Designing a small helical binder for a bacterial ASCH domain

This site on a bacterial ASCH domain-containing protein poses a mixed chemical problem: aromatic rings and greasy helix surfaces need covering, while nearby glutamates and backbone groups need polar partners to replace water. A three-helix, 69-residue minibinder has to serve both.

Target: MTHTPPDPAGHKRHRPYRFGWYGDAGMGETLIQLILDGRKTASACPASEPEDIRAGETLVLIDKAGRERGRILVTRIETRRFDGFEAGLEGELGLPLERFREMFAAAEGRAPRPDEPMRVTHFELLP

Starting binder: MSKLEGFSEEELEEIYERRNEYKHRLRKVFRSGDPEEAEKLLEETKKEFPPVMTPEEFEMFLAGIIMYL

Computed backbone of the complex, before any changes:
Amino acid sequence: MTHTPPDPAGHKRHRPYRFGWYGDAGMGETLIQLILDGRKTASACPASEPEDIRAGETLVLIDKAGRERGRILVTRIETRRFDGFEAGLEGELGLPLERFREMFAAAEGRAPRPDEPMRVTHFELLP
Amino acid sequence: MSKLEGFSEEELEEIYERRNEYKHRLRKVFRSGDPEEAEKLLEETKKEFPPVMTPEEFEMFLAGIIMYL
Repeated sequence: MTHTPPDPAGHKRHRPYRFGWYGDAGMGETLIQLILDGRKTASACPASEPEDIRAGETLVLIDKAGRERGRILVTRIETRRFDGFEAGLEGELGLPLERFREMFAAAEGRAPRPDEPMRVTHFELLP
Repeated sequence: MSKLEGFSEEELEEIYERRNEYKHRLRKVFRSGDPEEAEKLLEETKKEFPPVMTPEEFEMFLAGIIMYL
């Protein structure tokens, strides 16, 4: 018998996904609001970051206080070069590319290279 | 680099490697971990890196980690 624990229906996964922590300069709350407003439909990180999220999963957005704020369905995961981030992807990320560069540098201690492999996770807000 | 006096180039490289380790641990525990474990790890990280990050820089480090989703 093949069984995928926590998804006995065979296709849905409902994982808590905490956006934010105290002392994060309000980034978590900003991201949650962008998602809830429909202004953020993708996220990005270096492709080298460990990640086990898959397309088809449902994530439960949890704020720093542990409150459920909404749910998203992951629709597509791709890798692209940083210099392939266009104004269109800015609209999906919900943040200007300049702001993304700053936050990348804050997290990594260096600027992203033009050919930096980036994982882009696309999602949609569930009603 | 000149503002990190008191550290050799070898020491700085070691510090950046440990910073990357803590980045991955923090990201993991923030996303699915126990809130108490997250707070404990955060306090540990603050003690580990005061010589190389101001409090403002540490706050931005956390913001960057959170932005990765």

Nothing here is measured in a lab; every structure and outcome comes from computation. Each round makes substitutions in the baseline, the best binder so far.

Round 1. Is Lys23 to Arg tolerated without loss of affinity?

Prediction: No, affinity drops. Arginine keeps this first-helix position's salt bridges to target Glu49 and Glu108 and adds a hydrogen bond to target Ala107's backbone. However, binder Arg19 loses its bond to that backbone, and binder His24 its bond to Glu49. The larger group may displace its neighbours.

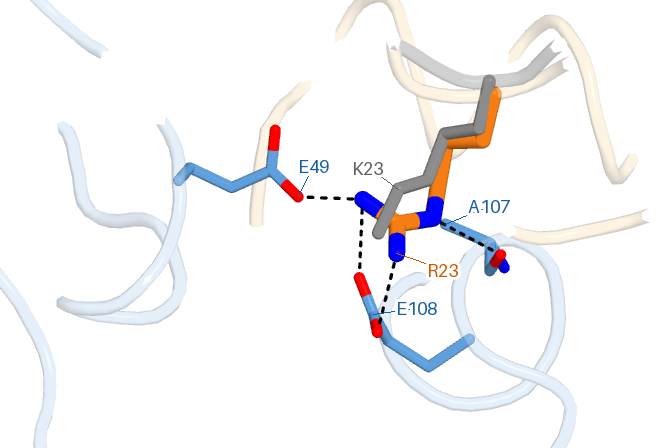
Lys23 to Arg near target Glu49, Ala107 and Glu108, with the old side chain gray, the new orange and the target blue. Only one of the repeated predictions is pictured each time, with dashes for its possible hydrogen bonds; the text follows the consensus of the predictions, so the two can differ.

Round 2. Determine whether binding rises after Leu42 to Ala with Glu59 to Leu.

Prediction: No, it falls sharply, and the model finds no reliable arrangement. In the baseline, second-helix Leu42 touches target Trp21 and third-helix Glu59 touches target Ala25. Either substitution could be responsible.

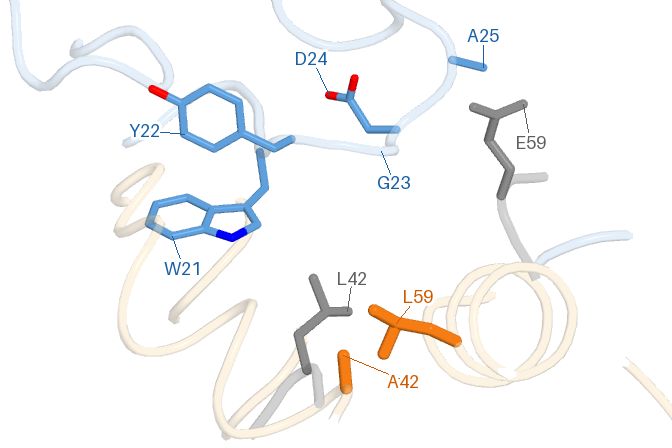
Leu42 to Ala and Glu59 to Leu, overlaid on the baseline pose near target Trp21 and Ala25.

Round 3. I'm tempted to drop Phe30 to Tyr. Would that mean missing a better binder?

Prediction: No, binding declines steeply, leaving no trustworthy complex. First-helix Phe30 lies against target Trp21. An added hydroxyl may be hard to accommodate there, though no contacts are available to confirm this.

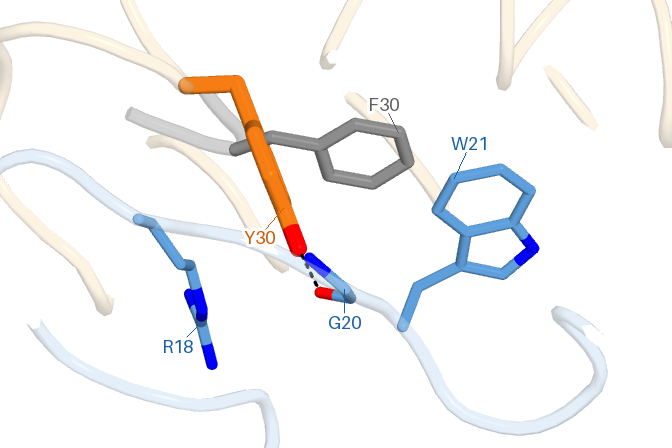
Phe30 to Tyr near target Arg18 and Trp21.

Round 4. Does affinity survive Leu69 to Gln?

Prediction: Yes, and it even improves. Like leucine, glutamine at the binder's C-terminus rests on target Tyr17 and Phe19, but it also hydrogen-bonds to Tyr17, and a backbone bond links it to target Ser43. An amide seems to suit this partly polar spot. Gln69 joins the baseline.

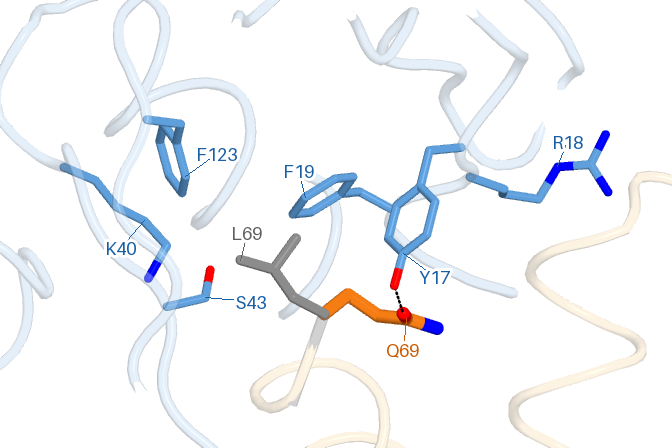
Leu69 to Gln near target Tyr17, Phe19 and Ser43.

Round 5. Does binding rise after Met67 to Ala with Gln69 to Asn?

Prediction: Yes, it rises. Third-helix Ala67 still touches target Met27 and Met103 but gives up Leu95 and Phe100, while binder Tyr68 gains target Phe100 and Phe104, perhaps using the vacated space. Asn69 keeps glutamine's Tyr17 and Phe19 contacts, and its backbone bond moves from target Ser43 to Lys40. Both substitutions enter the baseline, with their separate contributions unknown.

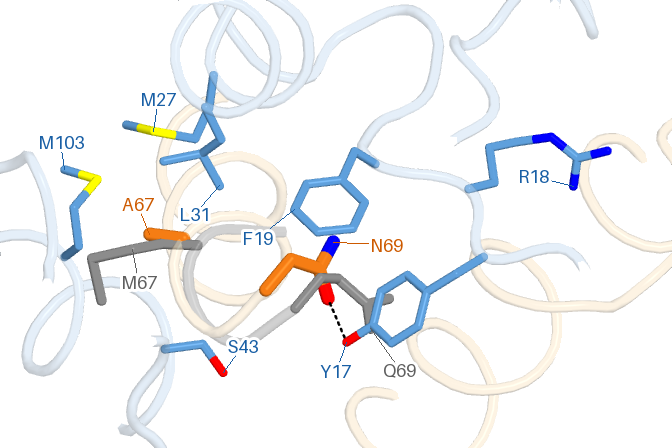
Met67 to Ala and Gln69 to Asn near target Tyr17, Phe19, Met27 and Met103.

Round 6. Would skipping Ala38 to Ile mean missing a better binder?

Prediction: No, it binds about the same. This second-helix position keeps target Trp21 and now reaches target Arg18, but binder Arg31 loses its backbone bond to Arg18. Gain and loss may cancel, and Ala38 stays.

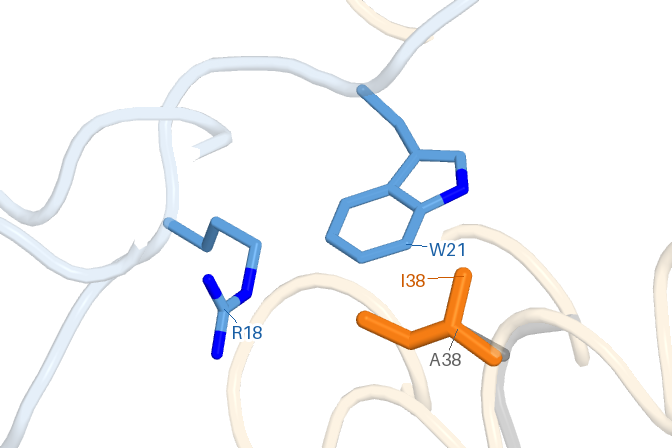
Ala38 to Ile near target Arg18 and Trp21.

Round 7. Is Lys23 to Tyr with Arg27 to Lys tolerated?

Prediction: No, much affinity is lost. Lys27 preserves arginine's salt bridge to target Glu49, but Tyr23 loses both of lysine's bridges and only grazes target Glu108. Removing a positive charge beside two carboxylates is a plausible cause, although neither substitution is tested alone.

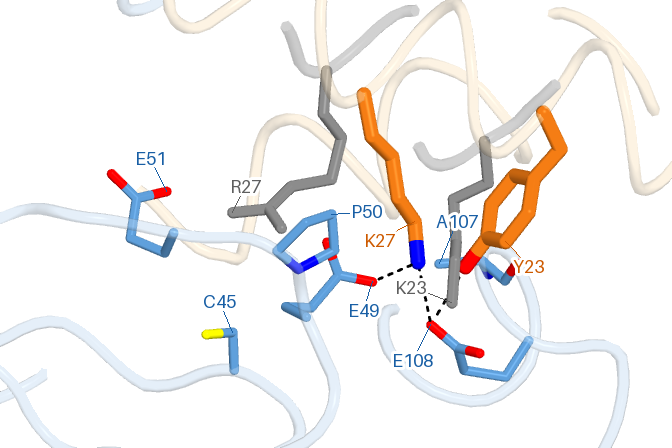
Lys23 to Tyr and Arg27 to Lys near target Glu49 and Glu108.

Round 8. Determine whether binding rises after Arg31 to Lys with Leu42 to Lys.

Prediction: No, it falls. First-helix Lys31 keeps the salt bridge to target Glu51 but loses hydrogen bonds to target Tyr17 and Arg18. Lys42 presses on target Trp21 and Tyr22, which leucine only brushes. Binder Arg19 also loses its target backbone bonds, so the cause is unclear.

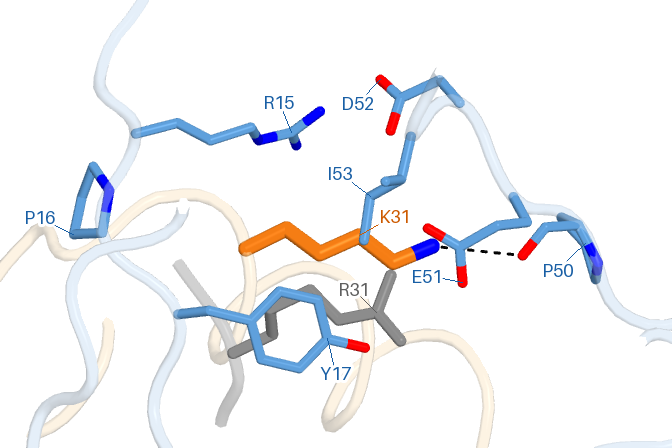
Arg31 to Lys near target Tyr17, Pro50 and Glu51.

Round 9. I'm tempted to leave out Phe30 to Ser. Would I miss a better binder?

Prediction: No, binding declines severely. Serine keeps a backbone bond to target Arg18 but no longer reaches target Trp21, and binder Glu39 loses its hydrogen bond to that tryptophan. The phenyl ring probably helps organize this patch.

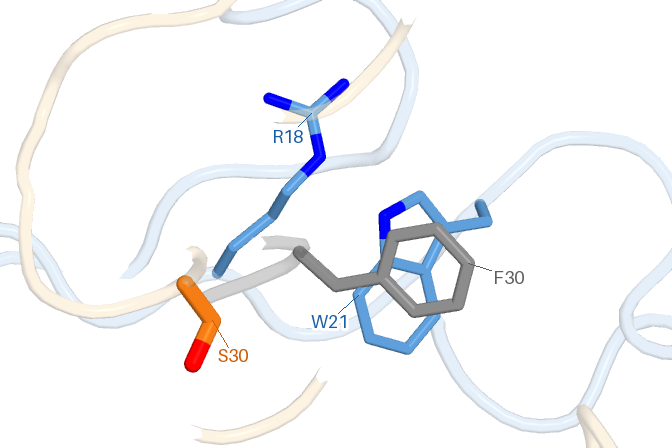
Phe30 to Ser near target Arg18 and Trp21.

Round 10. Is affinity preserved after Arg19 to Lys with Phe61 to Leu?

Prediction: No, it drops greatly. First-helix Arg19 hydrogen-bonds to the backbone of target Ala106 and Ala107, whereas lysine makes no lasting contact. Third-helix Leu61 still touches Ala107, as phenylalanine does. Losing arginine's branched array of donors may matter, but the smaller ring replacement could too.

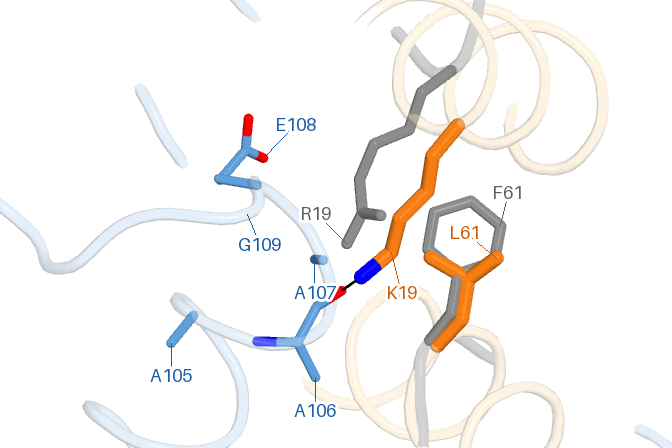
Arg19 to Lys and Phe61 to Leu near target Ala106 and Ala107.

Round 11. Does binding rise after Arg31 to Lys alone?

Prediction: No, it stays roughly flat, so Arg31 remains. Lysine still lies on target Tyr17 and pairs with target Glu51, and arginine's hydrogen bonds appear dispensable. This points to Lys42, alone or in combination, as the problem in round 8.

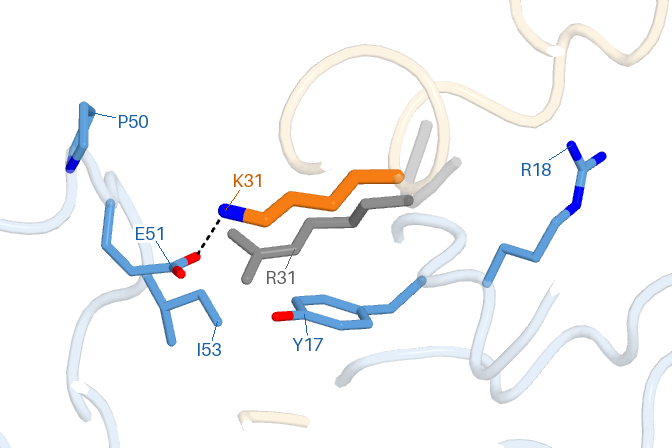
Arg31 to Lys near target Tyr17, Arg18 and Glu51.

Round 12. Would dropping Phe30 to Gln mean overlooking a better binder?

Prediction: No, binding declines, though less than with serine or tyrosine. Glutamine touches target Trp21 and hydrogen-bonds to target Arg18's backbone, but binder Arg31 and Gly33 lose their bonds to Arg18. Together, the three replacements suggest a need for a nonpolar group of phenylalanine's size.

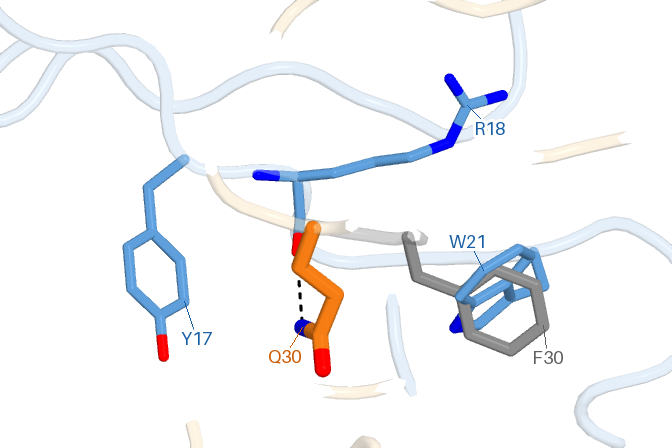
Phe30 to Gln near target Arg18 and Trp21.

Round 13. Is Glu59 to Arg tolerated?

Prediction: Yes, with affinity essentially unchanged. Glutamate rests on target Ala25, while arginine only skims it and target Gly23. Neither forms a salt bridge with the target, which may explain why reversing the charge matters little. The baseline keeps Glu59.

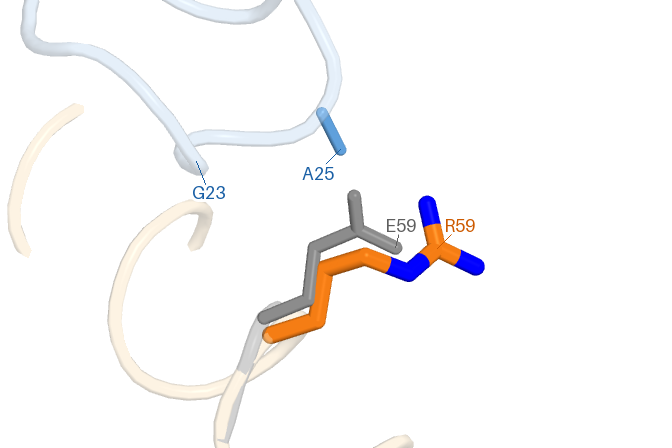
Glu59 to Arg near target Gly23 and Ala25.

Round 14. Determine whether binding rises after Glu39 to Tyr with Ala67 to Arg.

Prediction: No, it plummets, and no dependable complex emerges. Second-helix Glu39 hydrogen-bonds to target Trp21, and Ala67 faces target Met27 and Met103. A long, charged arginine plausibly fits badly among methionines, but losing the glutamate could also be responsible.

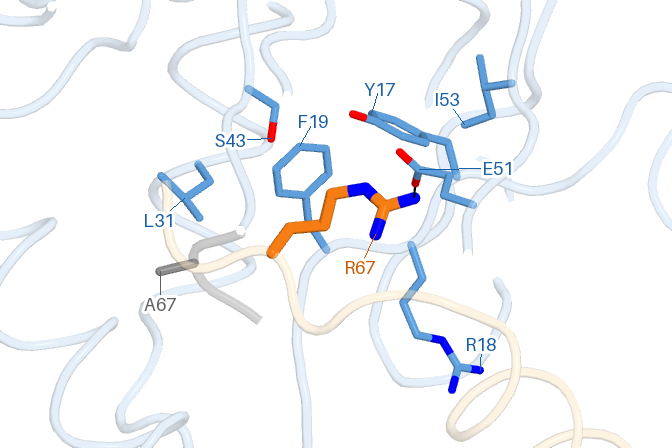
Ala67 to Arg near target Tyr17, Phe19 and Leu31.

Round 15. If I drop Leu42 to Phe, do I miss a better binder?

Prediction: No, binding declines. Phenylalanine makes fuller contact with target Trp21 and Tyr22, yet binder Phe30, Arg31 and Gly33 all lose backbone bonds to target Arg18. As perhaps with lysine here, reaching further may shift the surrounding interface.

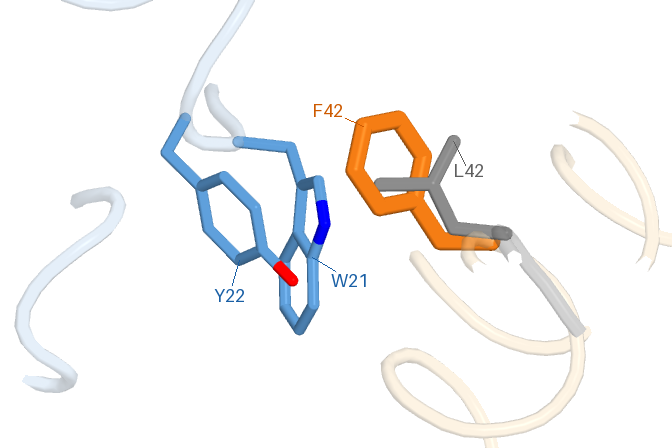
Leu42 to Phe near target Trp21 and Tyr22.

Round 16. Is Pro35 to Ala with Ala38 to Lys tolerated?

Prediction: No, affinity suffers a large loss. Second-helix Ala35 retains little of proline's contact with target Trp21. Lys38 still touches that ring but brings positive charge close to target Arg18. Since isoleucine is accepted at 38, repulsion seems likelier than bulk, and the lost proline may contribute.

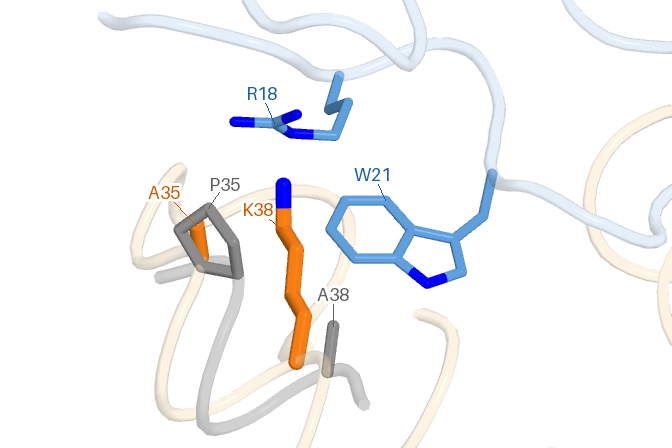
Pro35 to Ala and Ala38 to Lys near target Arg18 and Trp21.

Round 17. Does binding rise after Phe61 to Asn?

Prediction: No, it falls steeply, and the binder cannot be placed with confidence. Phe61 covers target Ala107, a nonpolar contact that a small amide probably cannot replace. The ring may also support the binder's own fold.

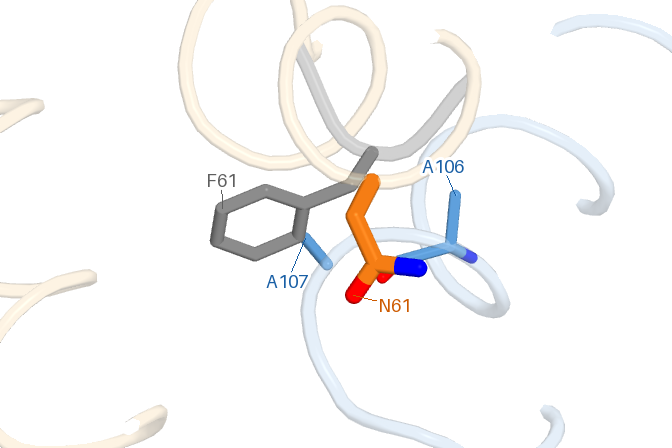
Phe61 to Asn near target Ala106 and Ala107.

The best design comes from round 5 and differs from the start by Met67 to Ala and Leu69 to Asn. Its interface is confidently modelled, and it is predicted to bind far better than the start.

Final binder: MSKLEGFSEEELEEIYERRNEYKHRLRKVFRSGDPEEAEKLLEETKKEFPPVMTPEEFEMFLAGIIAYN

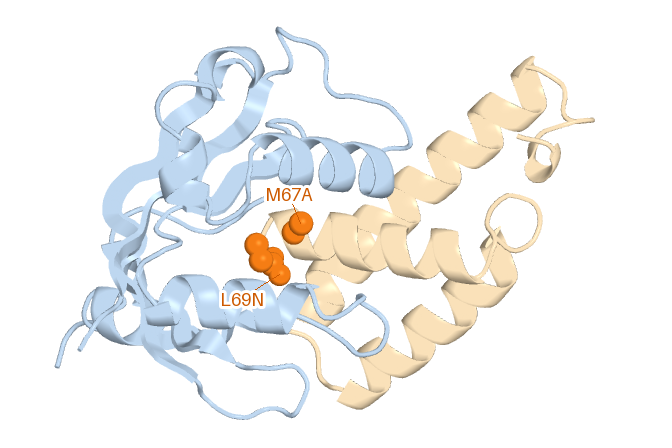
The final complex, with the target pale blue, the binder pale orange and side chains that differ from the start as orange spheres.

The predictions favor surrounding target Trp21 with binder Phe30, Pro35, Ala38 and Glu39, while preserving backbone bonds to target Arg18. Phe30 has the clearest support. On the first helix, they favor Lys23 and Arg27 facing target Glu49, Arg19 donating to the target backbone, and either arginine or lysine at 31 for target Glu51. At the far end, they favor Phe61 over target Ala107, an amide at 69 beside target Tyr17, and, as tested with Asn69, a small residue at 67, with Tyr68 reaching the target's phenylalanines. Position 59 accepts either charge.

They argue against polar replacements at 30 or 61, arginine at 23 and extra bulk at 42. Positive charge at 38 or 67 also looks risky, though that evidence comes only from paired substitutions.